Mutating a nanobody against a phage tail protein

The target was a phage tail protein from Budviciaceae: MPLQPHKSNEIRFSMKSLKEQLLTPTKSAVKKNILGADVFIRRLTAQELLDYDEQAERIRESGTAQQQSVHSVEFILNALVDADGNALPVGDLPSAMELLAVHDNPALVDALVEVQKHSVIKIEEAEKNS

The starting nanobody, numbered sequentially along its chain, was: EVQLQASGGGFVQPGGSLRLSCAASGYIFFNSAMGWFRQAPGKEREFVSAIRRRSGDTTYYADSVKGRFTISRDNSKNTVYLQMNSLRAEDTATYYCAPAALGFFGESEKEYIYWGQGTQVTVSS

Here is the predicted structure of the unmutated complex.
């Protein structure tokens, strides 16, 4: 086998395809105070938002109030990341039931709305940069 | 900034009609529920109508406007409409539109995540 040029093999090996590049978005995290704690939140993907909305409607149609509350709080927990936008260790977060046990409904609604704003609308980025 | 431009208000006599529009820019309209609220001077903002993007575009109305108002949407223009018929003096208010947080469609303004400027509707003889 003839020796191949270093450049062409290294370039191919180290470069991601266009498909891989499009499927590897830049991680991001925004610092927020949520339920009294300074945390970092990410934006959920479009598929995650679609799945959440579909499941929320199913629970509204045929689920219990507890199921609805748990599902809502899970949105908050799913958005939490470390400062670099990476997943937090499993034991670093409370369960949805633990949060429901200590926070009142207005506080949970306020937190849910704040986290969803970040995923759905880019208002805060525009307000900061103007 | 997100722009939620409500328009179509004006002065109309009792029994008349108006059609309000709510256009959004820079916002993903596709899966958001949209609501109309109104506020008369000195009163709290109250729910009027909402529409959700699900199979069949589910609609909801406050009892005071059922049968007189019709909400609809045009997703290709990111626009929601409120057709108001048989208007009465008590319909006089500033009308606002807003997108709801996912999982909510309720009548509480706390469940809506962004508010634009409103449009004035005045019903008087």
């Amino acid at each position: 086998m003839p020796l191949q040029p270093h450049k062409s093999n290294e370039i191919r090996f180290s470069m991601k395809s266009l498909k891989e590049q499009l499927l590897t978005p830049t991680k991001s995290a925004v610092k927020k105070n949520i339920l009294g704690a300074d945390v970092f939140i990410r934006r959920l993907t479009a598929q995650e938002l679609l799945d959440y909305d579909e499941q929320a409607e199913r629970i509204r149609e045929s689920g219990t109030a507890q199921q609805q509350s748990v599902h809502s709080v899970e949105f908050i927990l799913n958005a939490l990341v470390d400062a670099d936008g990476n997943a937090l260790p499993v034991g670093d977060l409370p369960s949805a039931m633990e949060l429901l046990a200590v926070h009142d409904n207005p506080a949970l609604v306020d937190a849910l709305v704040e986290v969803q704003k970040h995923s759905v609308i880019k208002i805060e980025e525009a307000e900061k940069n103007s | 900034e997100v722009q939620l431009q409500a328009s179509g208000g004006g002065f109309v006599q009792p029994g008349g009609s108006l059609r309000l529009s709510c256009a959004a820019s820079g916002y993903i309209f596709f899966n958001s529920a949209m609501g109309w609220f109104r506020q008369a001077p000195g009163k709290e903002r109250e729910f009027v109508s909402a529409i959700r993007r699900r199979s069949g575009d589910t609609t909801y109305y406050a009892d005071s406007v059922k049968g007189r108002f019709t909400i609809s949407r045009d997703n290709s223009k990111n626009t929601v409409y409120l057709q108001m018929n048989s208007l009465r003096a008590e319909d006089t208010a500033t009308y606002y539109c807003a997108p709801a947080a996912l999982g909510f469609f309720g009548e509480s303004e706390k469940e809506y995540i962004y508010w634009g400027q409103g449009t004035q509707v005045t019903v008087s003889s």

Nothing was tested at the bench, so every structure and every change in binding here was a model's prediction.

The first round put phenylalanine in place of Tyr27, a residue in the binder's CDR1 loop that rested on the target's Val120. By the model, the mutant was less likely to bind, and it was dropped. No reliable pose emerged, so we could only infer that the tyrosine's hydroxyl had been useful.

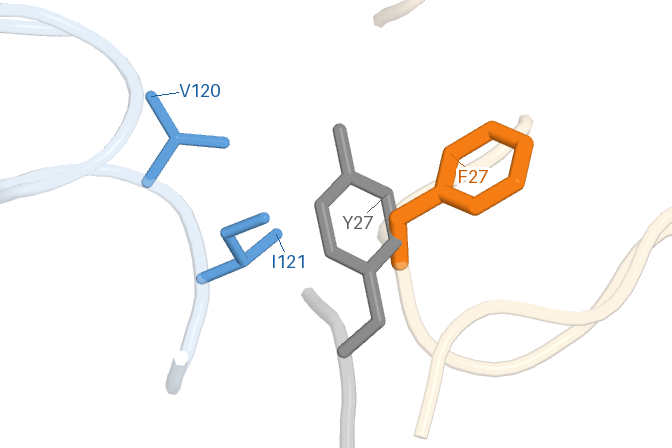
Phenylalanine (orange) in place of Tyr27 (gray), with the target's Val120 and Ile121 in blue. Throughout, dashed lines are the polar contacts of just the one model drawn; the description keeps to bonds found in a majority of the models.

Round two tried phenylalanine in place of Asn31, also in CDR1, which only grazed the target's Leu50 and Asp53. The model found this version more likely to bind, and it became the parent sequence. The new ring made no lasting contact with the target, so the contacts left the gain unexplained.

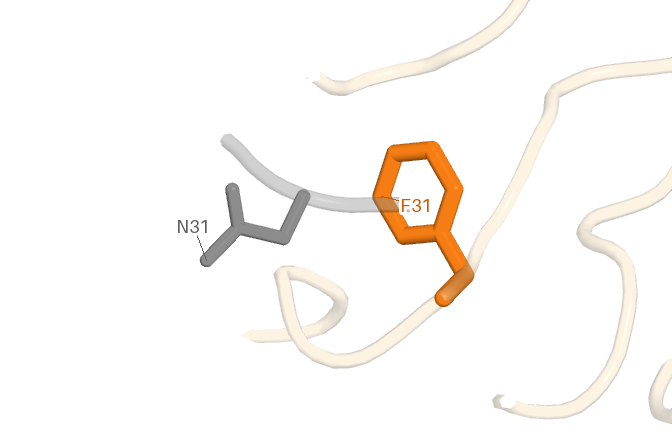
Phenylalanine in place of Asn31, with the old binder laid onto the new pose and no target residue near enough to draw.

In round three we came to CDR3, with leucine in place of Ala101, which brushed the target's Val113 and Gln116. Predicted binding became less likely, and alanine stayed. The model could not place the mutant with confidence; perhaps the loop, as it sat in this parent sequence, had no room for more bulk.

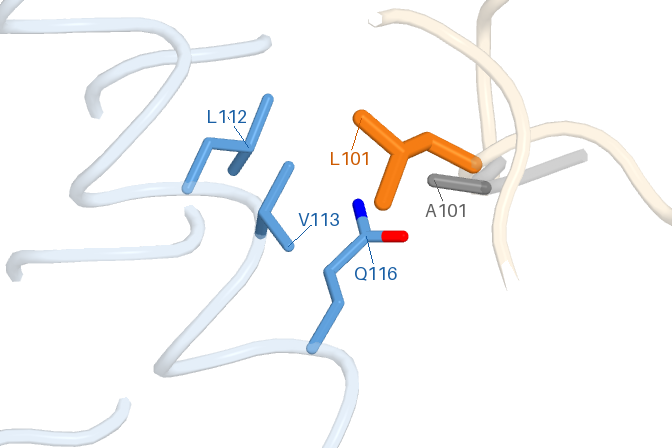
Leucine in place of Ala101, beside the target's Leu112, Val113 and Gln116.

Round four paired two CDR3 mutations, proline in place of Phe105 and leucine in place of Ile113. The phenylalanine had lain against the target's Arg60, and the isoleucine against its Val120. The pair left the design about as likely to bind, by the model, and was not kept. Proline lost touch with the target, while leucine reached the target's Val113, Gln116 and Lys117 as well as Val120. Elsewhere, the binder's Phe30 left the target's Ala46 and Leu49, and the binder's Leu102 picked up the latter. A loss and a gain may have cancelled.

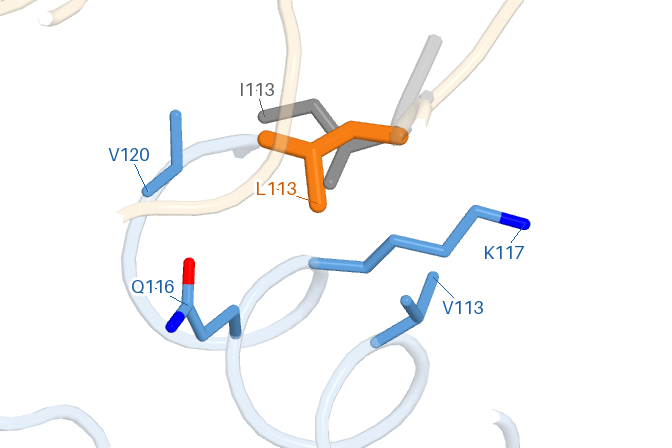
Leucine in place of Ile113, with the target's Val113, Gln116, Lys117 and Val120.

Round five took proline in place of Phe105 alone, again removing the ring from the target's Arg60. This design was far less likely to bind, by the model, and was discarded. It had no dependable pose. Proline restricts the backbone and offers no flat face to an arginine, and either could have hurt. The comparison suggested that leucine at binder position 113 had compensated in round four.

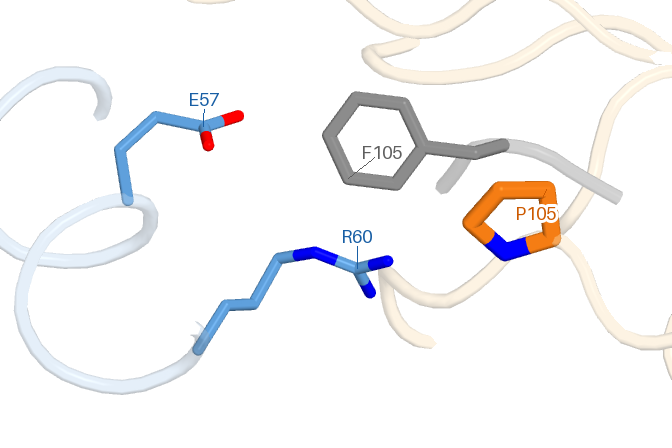
Proline in place of Phe105, near the target's Glu57 and Arg60.

In round six, the same contact with the target's Arg60 met tyrosine in place of Phe105. The predicted chance of binding hardly moved, and the parent sequence stood. Tyrosine lay against Arg60 too, suggesting that the aromatic ring did the work and the hydroxyl added little.

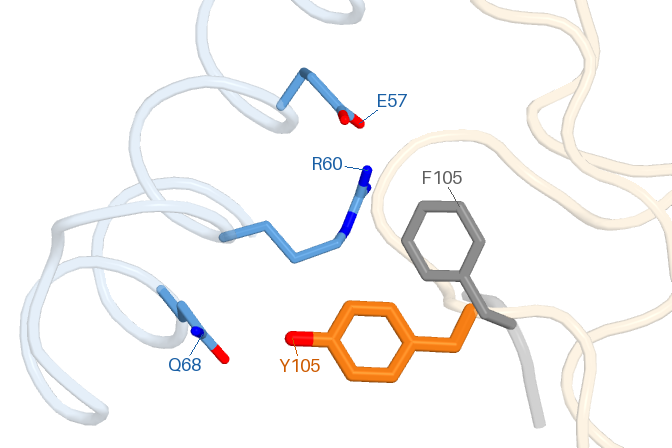
Tyrosine in place of Phe105, with the target's Glu57, Arg60 and Gln68.

Round seven put asparagine in place of Leu102. This CDR3 leucine nestled against the target's Tyr52, Asp53 and Gln116, with its backbone hydrogen-bonded to that glutamine. The model judged binding far less likely, so leucine remained. No convincing complex formed. Asparagine is close to leucine in size but polar, so the site probably needed a hydrophobic side chain.

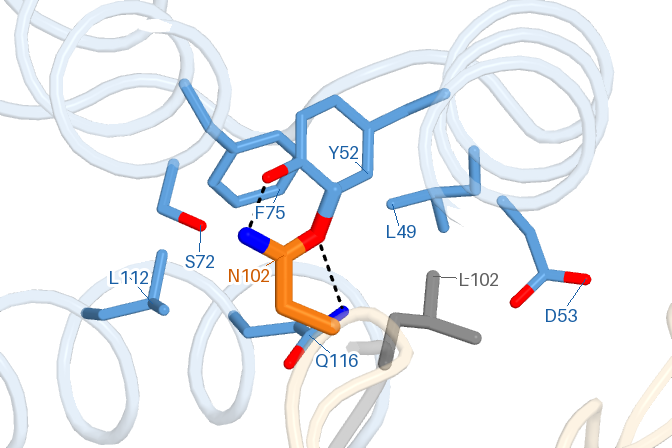
Asparagine in place of Leu102, among target residues including Leu49, Tyr52, Asp53 and Gln116.

Round eight combined lysine in place of Arg52, in CDR2, with leucine in place of Ile113. The arginine had formed a salt bridge with the target's Glu57 while sitting near its positively charged Arg60; the isoleucine had touched the target's Val120. Together they made the nanobody more likely to bind, by the model, and both entered the parent sequence. Lysine kept the salt bridge and the like-charged neighbour, while leucine spread across the target's Gln116, Lys117 and Val120. Broader packing on that helix was a plausible reason, but neither mutation was tried alone.

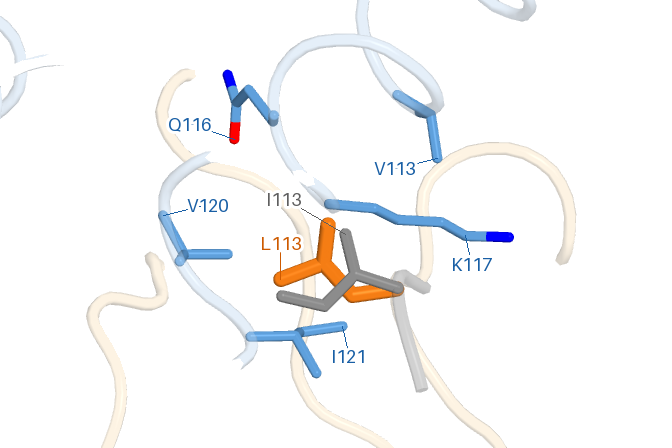
Leucine in place of Ile113, alongside the target's Val113, Gln116, Lys117, Val120 and Ile121.

Round nine brought isoleucine in place of Leu102 and asparagine in place of Ser108, both in CDR3. The leucine had sat against the target's Tyr52, Asp53 and Gln116, whereas the serine had no regular partner. Binding was about equally likely in the prediction, and neither mutation was retained. Isoleucine preserved those contacts and the backbone hydrogen bond, and asparagine stayed unengaged. One branched hydrophobic residue could apparently stand in for another.

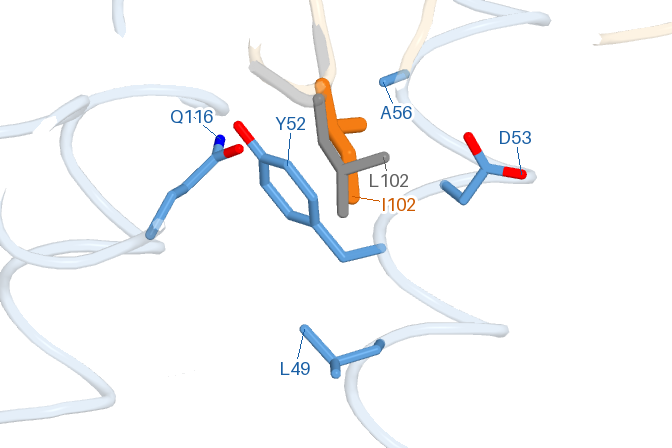
Isoleucine in place of Leu102, with the target's Leu49, Tyr52, Asp53, Ala56 and Gln116.

Round ten returned to proline in place of Phe105, whose ring still met the target's Arg60 in the current parent sequence. The mutant came out of the model less likely to bind and was set aside. Proline found no stable contact, and the binder's Leu113 slipped off the target's Gln116 and Val120, although the binder's Val2 gained the target's Ile121. Losing the ring seemed costly even with Leu113 present.

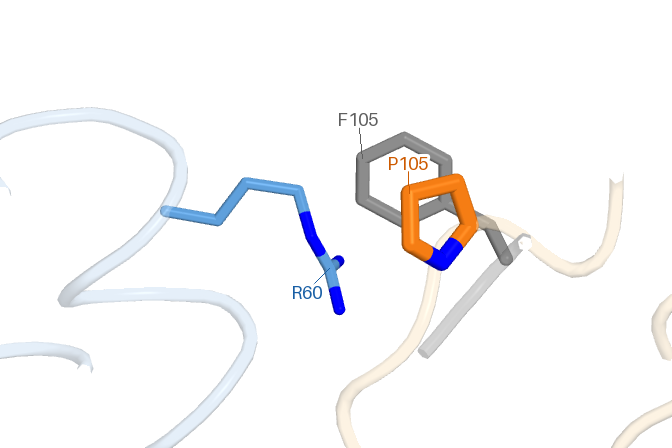
Proline in place of Phe105, next to the target's Arg60.

Round eleven introduced arginine in place of Tyr27 and tryptophan in place of Phe104. The tyrosine had skimmed the target's Val120 and Lys122, and the CDR3 phenylalanine had pressed on its Val109 and Leu112. By the model, binding grew less likely, and the parent sequence held. Arginine landed near the target's Arg43, while tryptophan only brushed its Gln68 and Ser72. The binder's Leu113 and Val2 changed contacts as in round ten. Charge repulsion, lost hydrophobic packing or both could have been responsible.

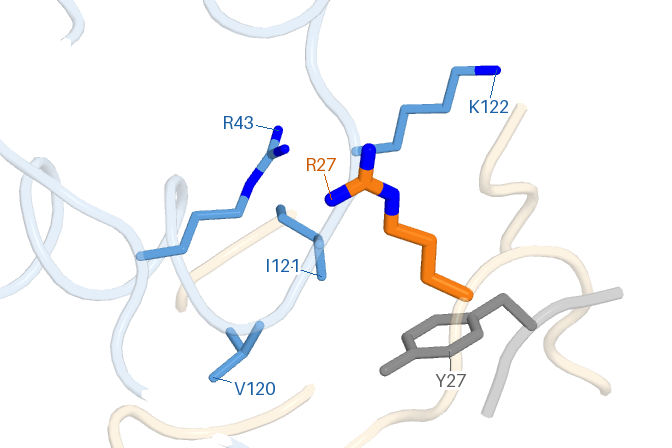
Arginine in place of Tyr27, with the target's Arg43, Val120, Ile121 and Lys122.

Round twelve put threonine in place of Ile28, a CDR1 residue with no persistent hold on the target. The model saw about the same likelihood of binding, and the mutation was not adopted. Threonine was equally detached, which probably explained the tolerance, although the binder's Arg54 stopped leaning on the target's Glu57.

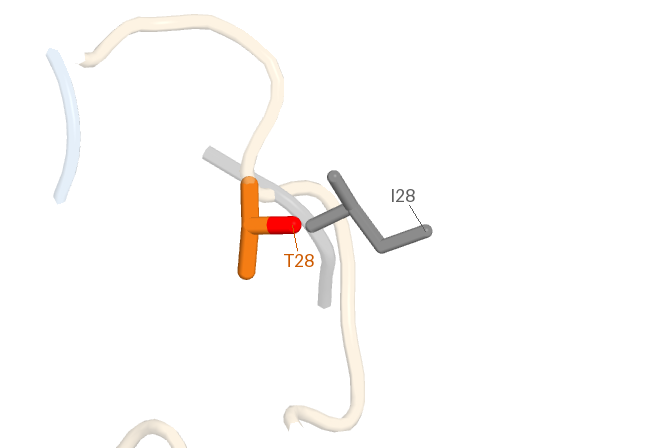
Threonine in place of Ile28, with no target residue close enough to show.

Round thirteen tested isoleucine in place of Leu102 by itself, at the contact with the target's Tyr52, Asp53 and Gln116. The result was about as likely to bind as the parent sequence, by the model, so leucine stayed. Isoleucine held the same partners and backbone hydrogen bond, while the binder's Leu113 and Val2 again shifted as in round ten. Hydrophobic character seemed to matter more here than where the side chain branched.

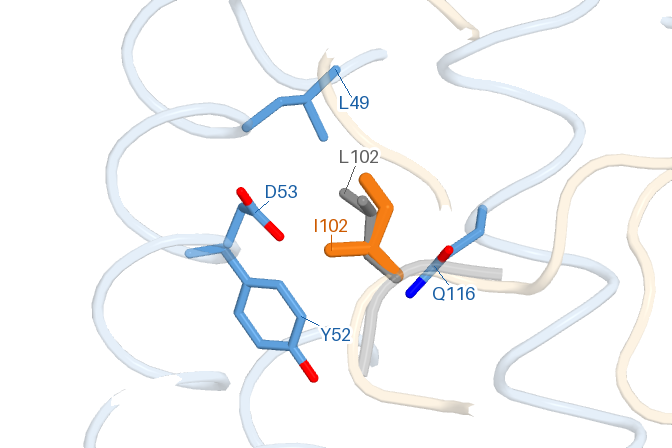
Isoleucine in place of Leu102, beside the target's Leu49, Tyr52, Asp53 and Gln116.

Round fourteen used lysine in place of Tyr27 and alanine in place of Arg54. The tyrosine had lightly touched the target's Val120 and Lys122; the CDR2 arginine had formed a salt bridge with the target's Asp53 and rested on its Glu57. The model rated the pair less likely to bind, and both were dropped. Neither new residue engaged the target steadily. Losing the salt bridge may have hurt, but so might losing the tyrosine, given round one.

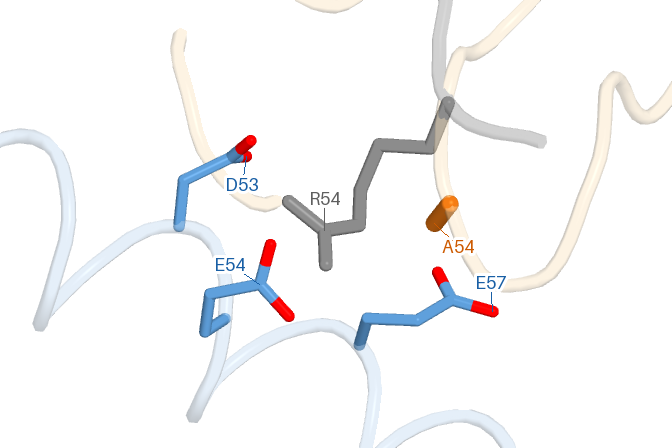
Alanine in place of Arg54, with the target's Asp53, Glu54 and Glu57.

Round fifteen placed two mutations in CDR3, valine in place of Gly103 and glutamate in place of Phe105. The glycine had just reached the target's Tyr52 and Ala56, and the phenylalanine had covered its Arg60. Binding became far less likely in the model, leaving the parent sequence unchanged. There was no trustworthy pose to inspect. Valine may have crowded or stiffened the loop, and glutamate, despite a charge suited to arginine, may have been a poor substitute for a ring.

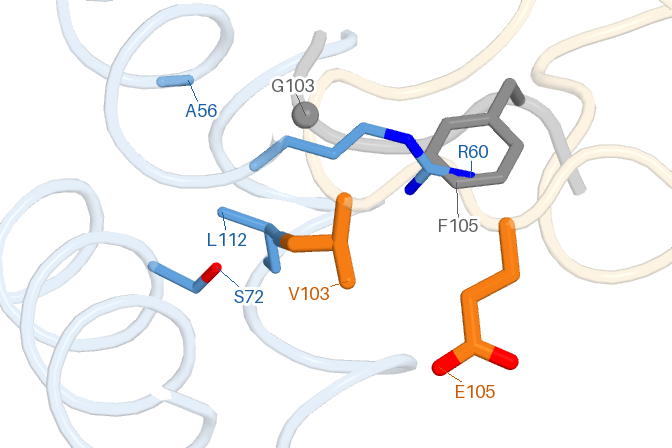
Valine in place of Gly103 and glutamate in place of Phe105, with the target's Ala56, Arg60, Ser72 and Leu112.

Round sixteen joined threonine in place of Ile28, which had no steady partner, with tyrosine in place of Phe104, which lay on the target's Val109 and Leu112. This design was more likely to bind, by the model, and became the parent sequence. The pose shifted: tyrosine settled against the target's Ala56, Arg60, Gln68 and Ser72 and hydrogen-bonded to its His71, while the binder's Leu102 left the target's Asp53. Threonine still had no partner and had made little difference alone, so tyrosine probably earned the gain, its hydroxyl suiting this more polar patch.

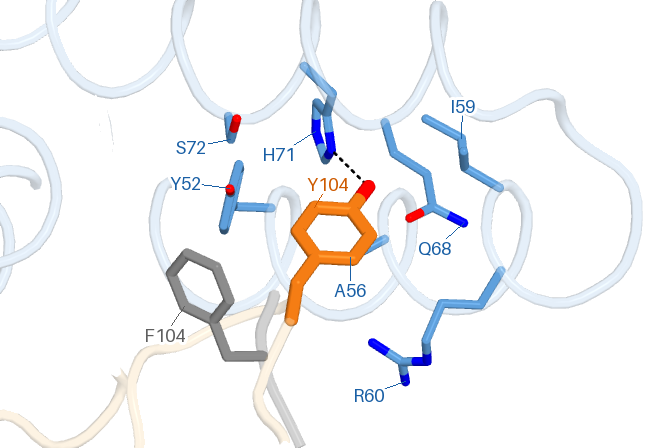
Tyrosine in place of Phe104, among target residues including Ala56, Arg60, Gln68, His71 and Ser72.

Round seventeen revisited leucine in place of Ala101, which now only grazed the target's Gln116. The model made this mutant more likely to bind, and it was kept. Leucine fitted against the target's Leu112, Val113 and Gln116. The binder's Phe31 gained the target's Leu50, its Leu102 traded packing on the target's Gln116 for Asp53, and its Tyr114 left the target's Ile121. The same mutation had hurt in round three, so the intervening changes, perhaps through the shifted pose, had presumably made room for it.

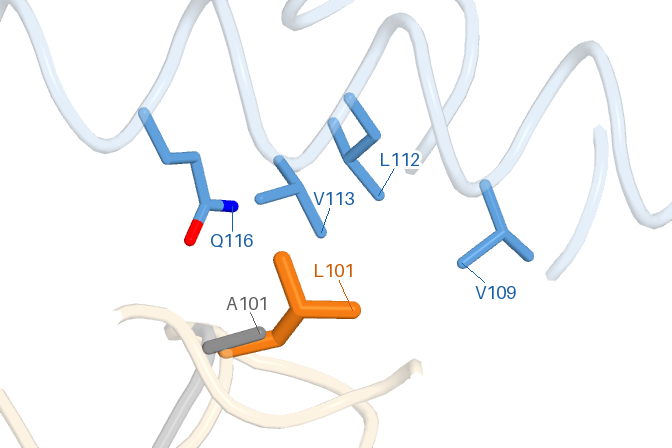
Leucine in place of Ala101, with the target's Val109, Leu112, Val113 and Gln116.

That design was the best overall, with a confidently predicted interface, and was far more likely to bind than the starting nanobody, by the model. It carried Thr28, Phe31, Lys52, Leu101, Tyr104 and Leu113, and its sequence was: EVQLQASGGGFVQPGGSLRLSCAASGYTFFFSAMGWFRQAPGKEREFVSAIKRRSGDTTYYADSVKGRFTISRDNSKNTVYLQMNSLRAEDTATYYCAPALLGYFGESEKEYLYWGQGTQVTVSS

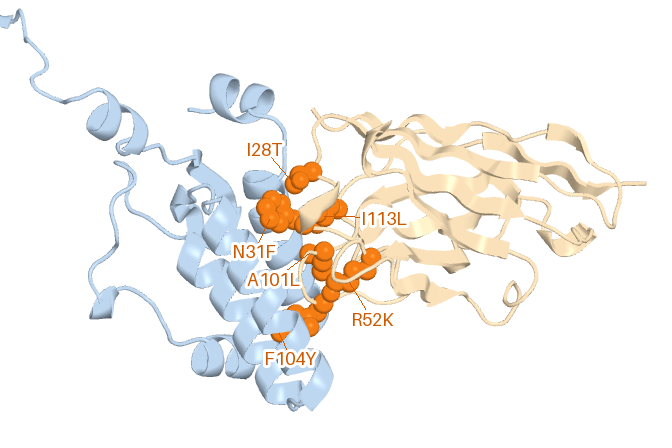
The whole final complex, with the target pale blue, the binder pale orange and the side chains that differ from the start as orange spheres.

So what did this target want from a binder? Above all, the predictions favored a hydrophobic and aromatic CDR3 laid against its helices. Binder position 102 took leucine or isoleucine against the target's Tyr52 and Asp53, with a backbone hydrogen bond to its Gln116. Position 104 did best with tyrosine reaching the target's His71, and position 105 with phenylalanine or tyrosine, both seen against the target's Arg60. The binder's Gly103 ended up hydrogen-bonded to that arginine through its backbone. Leucines at binder positions 101 and 113 covered the helix around the target's Val113, though Leu101 helped only once other mutations were present.

Around that core, the predictions favored positive side chains at binder positions 52 and 54, finally paired with the target's Glu57 and Glu54 respectively. They also favored tyrosine at binder position 27, on the target's Val120, and phenylalanine at 31, on the target's Leu49 and Leu50. They went against polar asparagine at 102, proline at 105 and replacement of Tyr27. Tryptophan at 104, alanine at 54, valine at 103 and glutamate at 105 also looked worth avoiding, although each was seen only alongside another mutation.